The starting design was a 120-residue nanobody directed at an antibiotic biosynthesis monooxygenase from Actinomycetota.

Target sequence: MATSLYARIHARPGHEQAVANLLATLAPAVQSEPGNLAFEPWRETDSAGTFFVYEVYADDEAFAAHLAAPHCEEFNTALAEHVTGGKSELTTLDALLETA

Starting design: QVQLVETGGGLVQAGGSLRLSCAASGNIFSAYLIGWFRQAPGKQRELVAAIKADGRELYADSVKGRFTISRDNTKGSVYLQMNSLKPEDTAVYYCAAIFLYHGQGYEAYWGRGTQVTVSS

Folding the sequences together gives this model.
Amino acid sequence: MATSLYARIHARPGHEQAVANLLATLAPAVQSEPGNLAFEPWRETDSAGTFFVYEVYADDEAFAAHLAAPHCEEFNTALAEHVTGGKSELTTLDALLETA
Amino acid sequence: QVQLVETGGGLVQAGGSLRLSCAASGNIFSAYLIGWFRQAPGKQRELVAAIKADGRELYADSVKGRFTISRDNTKGSVYLQMNSLKPEDTAVYYCAAIFLYHGQGYEAYWGRGTQVTVSS
């Protein structure tokens, strides 16, 4: 059914604003994807270089389309020089609560 | 590293059939998804059909019942059988392999694409 995940992004020291700007550009593009149900970027209050994004896609087809989207390719290419490890960290989620 | 090469595109009349082939160099069995995307002029790439690592097949609603994806694990090849073709199926078709790395990023490998043109 729905594909839920979160992303963690660890900006290199001094690159925090560059990462924030890249996320600000990416968010409207992802939110315009027909199958995106949530794309919610956050910055940790007490860690200026740590970003978190909660994402939900309608199904596996929608998530596959998201991963293949040109705006995602552009973001990941630009992101690489600004983050430790060279890319965001994705963790898929299973729903904890089942609907009756 | 993975390299993908598509073949089988061409010109076909509406209602006709084509079979696309994708030859992969490298191990694609662990891919989150291996399959076919297409891009018509002026449009974004969209999923057509794919096989997930767990063996589940995905199809875009617009092709369900008409297209069938399959793979040959011994040859490392992926196929798309396209039946009952319509003019709106006209696009460049790309083979793609997408890998998700547990708790980390992803990588996508793309072929150069093969043109499919469906005349009315």

All structures and binding outcomes here were computed, not measured. Residues are numbered sequentially along each chain, not by an antibody scheme.

The nanobody lay across a helical face of the target. Its Tyr32, Leu33, Ile98, Leu100 and Tyr106, with framework residues Phe37 and Trp110, covered a hydrophobic patch formed by target Phe63, Ala64, Leu67 and Ala68. On one side, CDR2 made salt bridges to target Asp60; on another, the CDR3 backbone hydrogen-bonded to a target strand at Leu90. Each trial edited the parent sequence, meaning the best design so far.

## Trial 1: L100Y

Leu100 in CDR3 rested against target Phe63. In the predictions, the L100Y variant looked like a worse binder than the parent sequence. It could not be placed reliably on the target, perhaps because tyrosine was too bulky or polar for this spot.

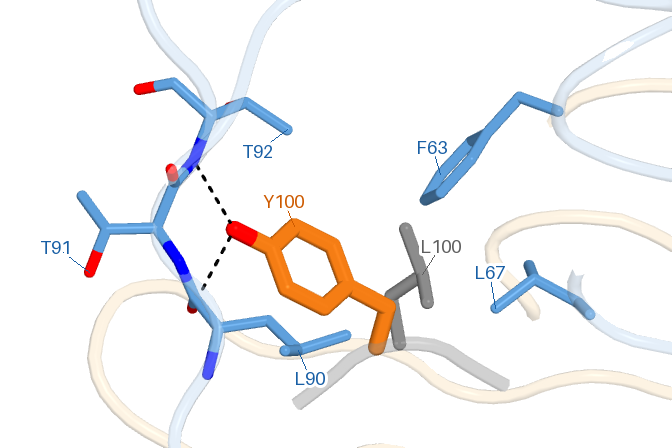
L100Y near target Phe63 and Leu67, with the old side chain gray, the new one orange and target residues blue. These views use one predicted model apiece and draw its polar contacts as dashes; only those that persist from model to model count as bonds in the text.

## Trial 2: Y32W and Y59T

Tyr32 in CDR1 touched target Phe63 and Leu67, while Tyr59 in CDR2 grazed target Glu61. The Y32W/Y59T variant was predicted to bind better and became the parent sequence. Trp32 spread over target Asp60, Phe63 and Ala64, Thr59 remained peripheral, and binder Arg56 lost its salt bridge. The larger ring may have covered the helix better, though neither edit was tested alone.

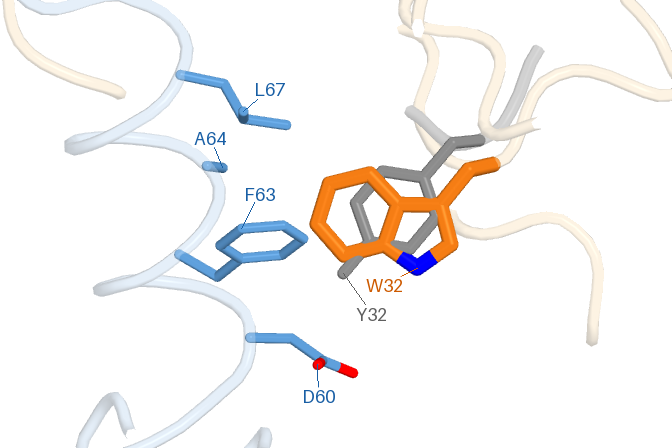
Y32W beside target Asp60, Phe63, Ala64 and Leu67.

## Trial 3: G103L and Y106R

In CDR3, Gly103 made the backbone hydrogen bond to target Leu90, while Tyr106 lay against target Leu67 and Leu90 and hydrogen-bonded to Asn76. The modelled grip of the G103L/Y106R variant loosened sharply, leaving no dependable pose. Crowding at the strand or a charge among the leucines could have been responsible.

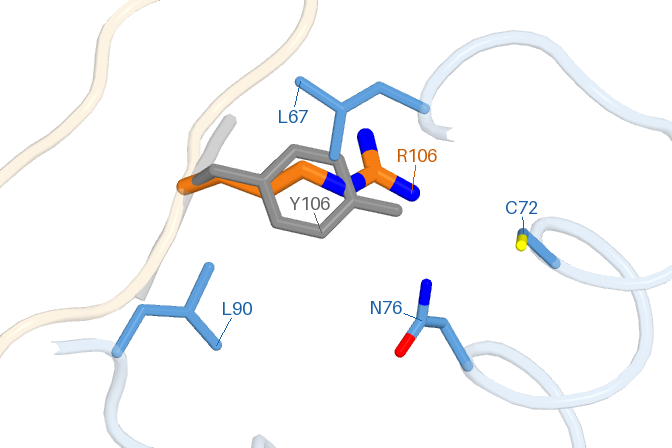
Y106R among target Leu67, Cys72, Asn76 and Leu90.

## Trial 4: E107D

Glu107 in CDR3 formed a salt bridge with target Lys87. With E107D, predicted affinity stayed about where it was. The shorter acid kept the bridge, suggesting that either length served, although binder Leu58 lost contact with target Asp60.

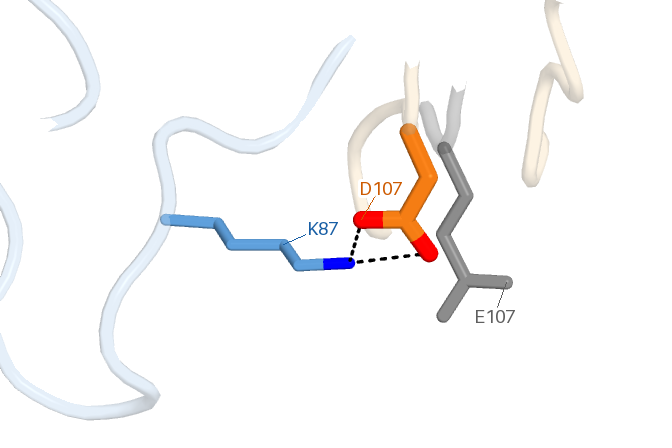
E107D beside target Lys87.

## Trial 5: L33R and Y106R

Leu33 in CDR1 now only brushed target Ala64, while Tyr106 held target Leu67, Leu90 and Asn76. The L33R/Y106R variant looked like a far worse binder in the model, with no convincing placement. Both edits brought charge toward a nonpolar surface, which probably could not repay the cost of shedding water.

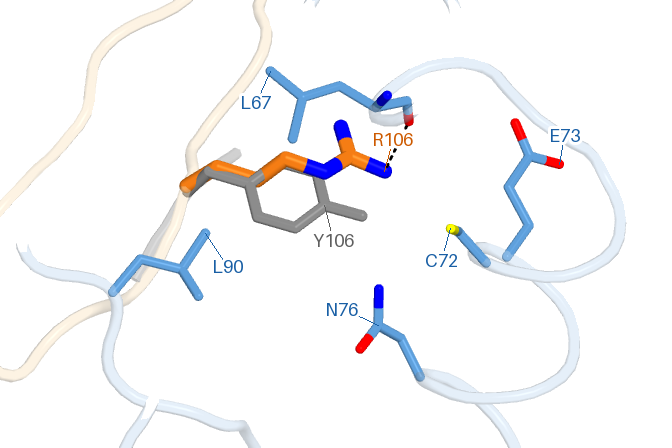
Y106R near target Leu67, Glu73, Asn76 and Leu90.

## Trial 6: I98F

Ile98 in CDR3 leaned on target Leu67. The I98F variant was predicted to bind about as well as the parent sequence. Phe98 also reached target Ala68, so there seemed to be room for a ring but no benefit from it.

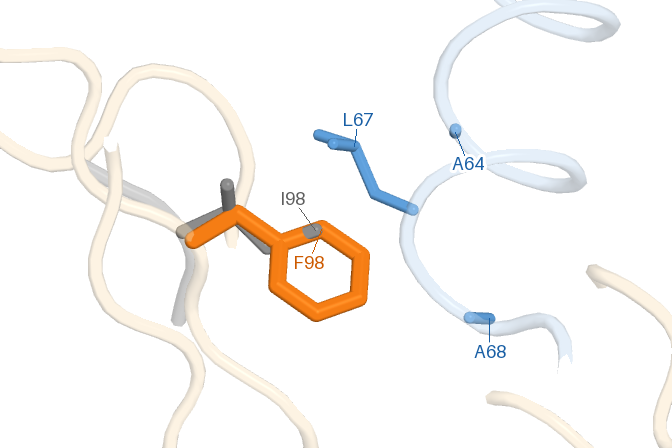
I98F beside target Ala64, Leu67 and Ala68.

## Trial 7: I28T and K52M

Ile28 in CDR1 had no lasting target contact; Lys52 in CDR2 lay against target Asp60 and formed a salt bridge with it. The computed grip of the I28T/K52M variant tightened, and both edits were carried forward.

Thr28 stayed off the interface, and Met52 still touched Asp60. Binder Arg56 regained its bridge to that aspartate, and binder Gln104 gained a backbone hydrogen bond to target Leu90. One positive partner may have sufficed for Asp60, but the edits' contributions could not be separated.

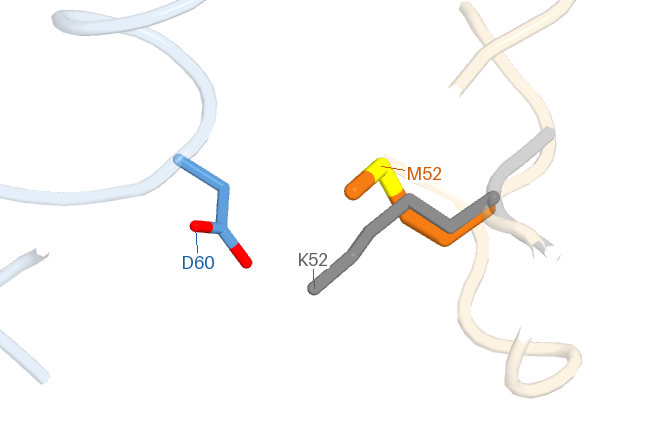
K52M beside target Asp60.

## Trial 8: L100Y and Y106K

Binder Leu100 covered target Phe63, and Tyr106 engaged target Leu67, Leu90 and Asn76. With L100Y and Y106K, predicted affinity fell steeply, and no reliable pose emerged. L100Y had already been unfavorable alone, and exchanging the ring at 106 for a charge probably added to the damage.

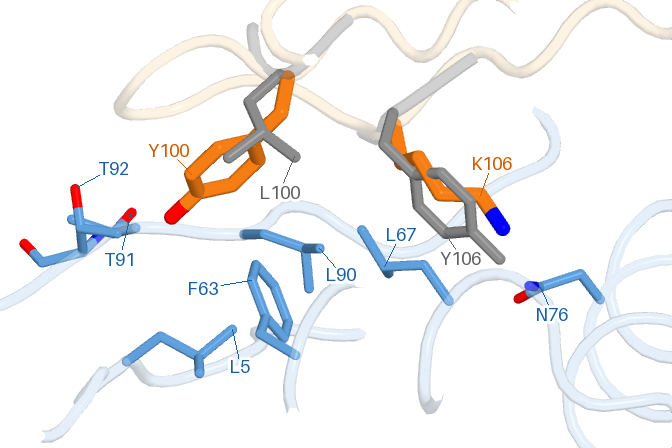
Y106K and L100Y near target Phe63, Leu67, Asn76 and Leu90.

## Trial 9: M52H and I98M

Binder Met52 touched target Asp60, and Ile98 touched target Leu67. The M52H/I98M variant looked like a worse binder in the predictions. Yet His52 added a hydrogen bond to Asp60, and Met98 extended to target Ala64 and Ala68. These contacts did not explain the loss.

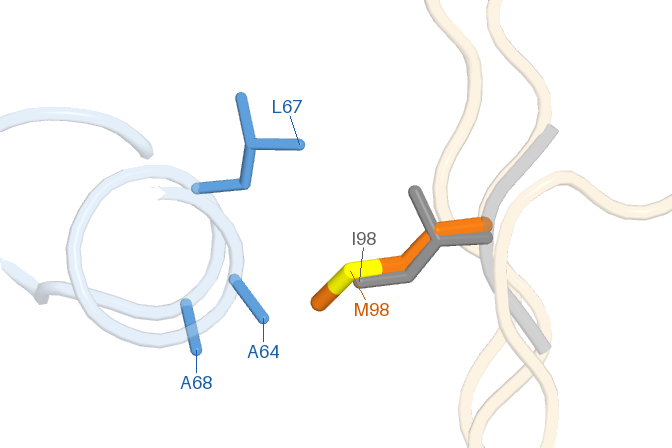
I98M beside target Ala64, Leu67 and Ala68.

## Trial 10: R56W and G103I

Arg56 in CDR2 bridged to target Asp60, and Gly103 bonded to the backbone of target Leu90. The R56W/G103I variant was predicted to bind far worse. Trp56 found no stable partner, Ile103 merely grazed target Glu89, and both backbone bonds to Leu90 disappeared. A branched side chain may have disrupted the strand pairing, compounding the lost salt bridge.

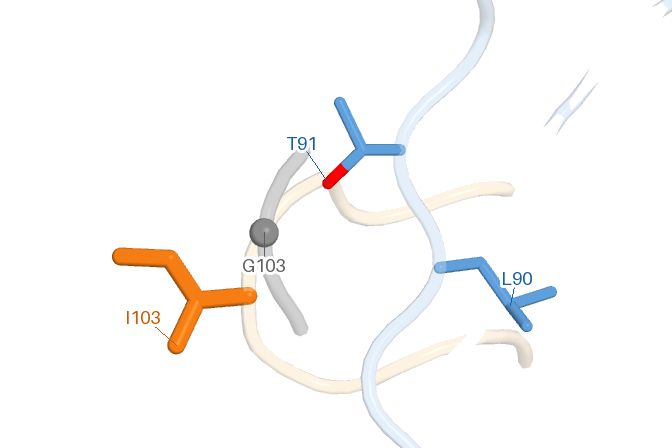
G103I near target Leu90 and Thr91.

## Trial 11: Q104E

Gln104 in CDR3 shared a backbone hydrogen bond with target Leu90. The modelled grip of the Q104E variant neither tightened nor loosened appreciably. Glu104 kept that bond and added one to the backbone of target Glu89. Because these were main-chain contacts, the side chain probably mattered little.

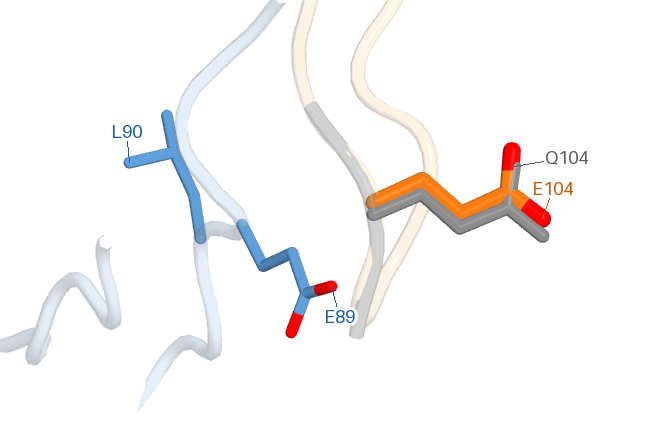
Q104E beside target Glu89 and Leu90.

## Trial 12: L58I

Leu58 in CDR2 rested on target Asp60 and Glu61. With L58I, computed affinity stayed roughly level. Ile58 kept only the Glu61 contact, suggesting that the other contributed little.

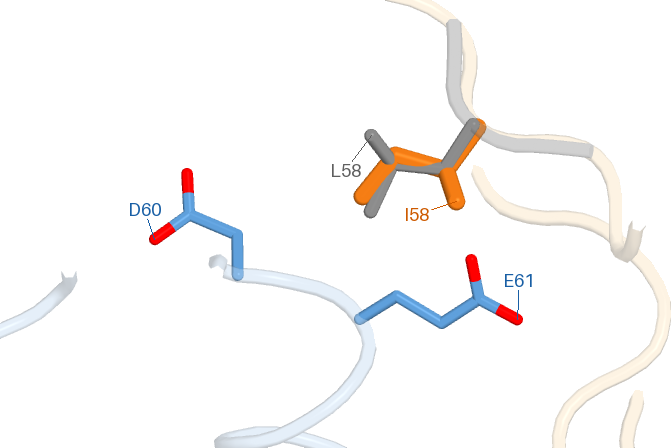
L58I beside target Asp60 and Glu61.

## Trial 13: L58I and Q104E

This trial combined the edits at Leu58, which touched target Asp60 and Glu61, and Gln104, which bonded to target Leu90. In the model, the variant looked like neither a better nor a worse binder. Ile58 touched Glu61 and Glu104 kept the Leu90 bond; the two neutral edits showed no sign of cooperating.

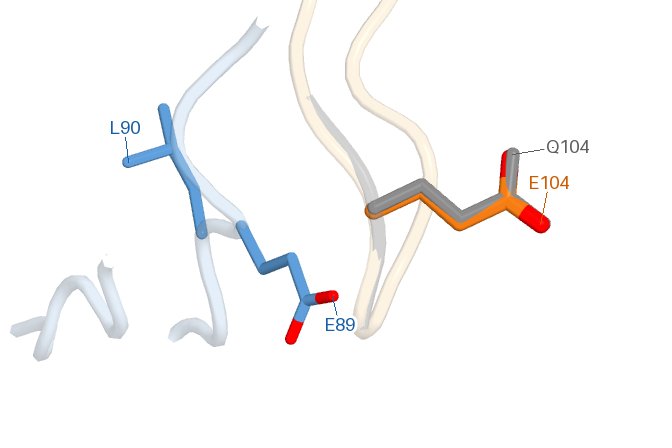
Q104E near target Ser88, Glu89 and Leu90.

## Trial 14: R56P and L58V

Binder Arg56 paired with target Asp60, while Leu58 contacted target Asp60 and Glu61. The R56P/L58V variant was predicted to bind worse. Neither new residue held a contact, and binder Gln104 lost its bond to target Leu90. The short, uncharged side chains probably left CDR2 with less purchase on the helix.

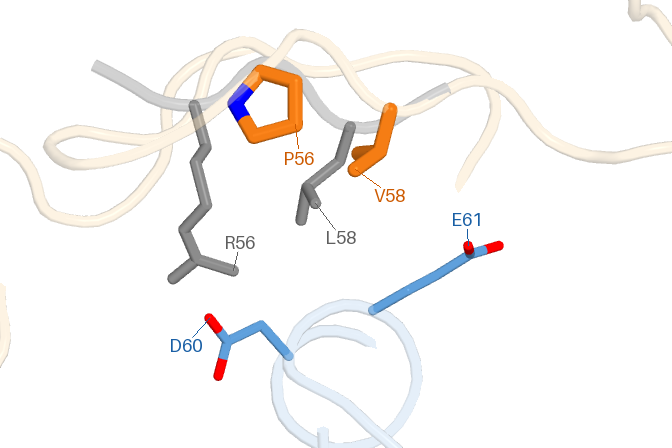
L58V and R56P near target Asp60 and Glu61.

## Trial 15: W32Q

Trp32 in the parent sequence spanned target Asp60, Phe63, Ala64 and Leu67. The predicted grip of the W32Q variant loosened greatly, and its position on the target became uncertain. A flexible, polar amide presumably could not cover the hydrophobic patch as tryptophan or tyrosine had.

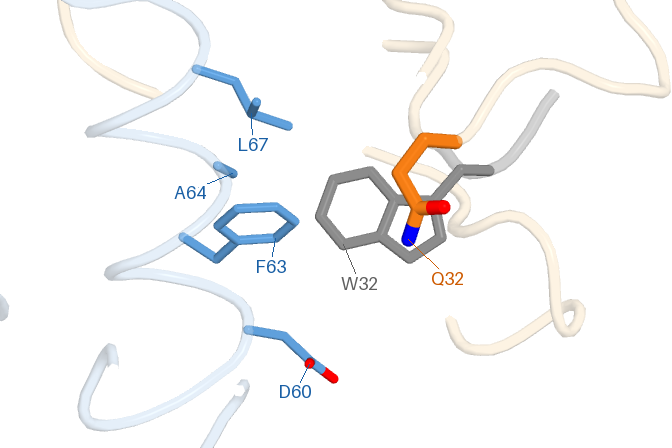
W32Q beside target Asp60, Phe63, Ala64 and Leu67.

## Trial 16: A108V

Ala108 in CDR3 made no consistent contact with the target. With A108V, predicted affinity rose greatly, and the variant became the parent sequence. Val108 only brushed target Leu67, while binder Ile98 gained contact with target Ala64. These modest changes did not fully explain the gain; valine may have braced CDR3 against the helix.

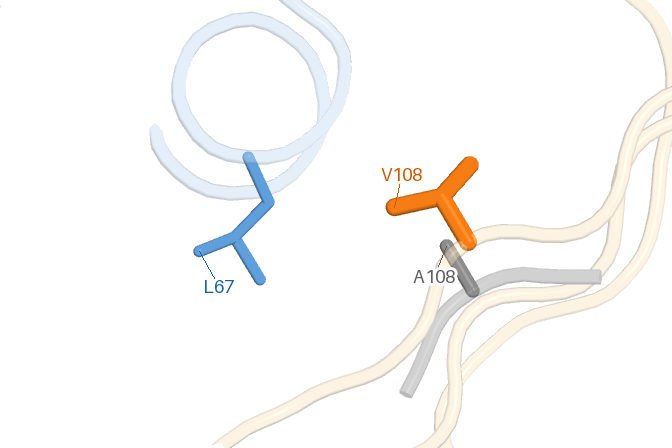
A108V near target Leu67.

## Trial 17: Q104E

In the new parent sequence, Gln104 still bonded to the backbone of target Leu90. The Q104E variant again looked like neither a better nor a worse binder in the predictions. Glu104 preserved the bond, consistent with a main-chain role, and the edit was not kept.

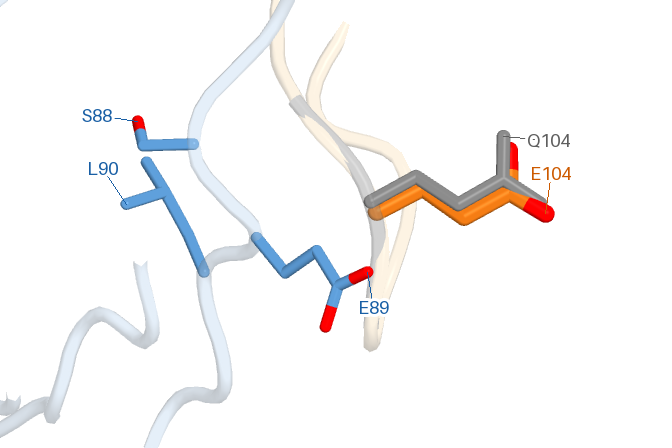
Q104E beside target Ser88, Glu89 and Leu90.

## The resulting design

The best design came from trial 16 and carried I28T, Y32W, K52M, Y59T and A108V. It was predicted to bind far better than the starting design, with a confidently modelled interface.

Final design: QVQLVETGGGLVQAGGSLRLSCAASGNTFSAWLIGWFRQAPGKQRELVAAIMADGRELTADSVKGRFTISRDNTKGSVYLQMNSLKPEDTAVYYCAAIFLYHGQGYEVYWGRGTQVTVSS

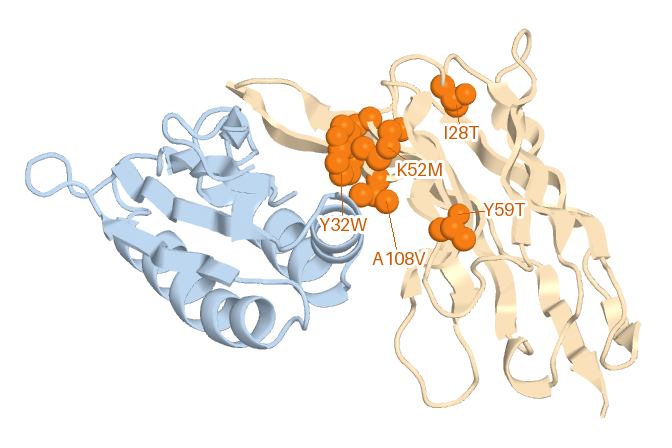
The final complex, with the target pale blue, the binder pale orange and side chains that differ from the start as orange spheres.

For this target, the predictions favored hydrophobic cover over its Phe63, Ala64, Leu67 and Ala68. On the binder, that meant tryptophan at 32, isoleucine or phenylalanine at 98, leucine rather than tyrosine at 100, tyrosine at 106 and valine at 108, alongside the unedited Phe37 and Trp110.

At the edges, they favored binder Arg56 and Met52 against target Asp60, leucine or isoleucine at 58 against target Glu61, and an acid at 107 for target Lys87. Binder Gly103, with glutamine or glutamate at 104, maintained the backbone pairing with target Leu90.

The predictions argued against glutamine at binder position 32. They also disfavored positive charge at 33 or 106, bulk at 103, replacement of Arg56, and His52 with Met98, although that evidence came only from paired edits.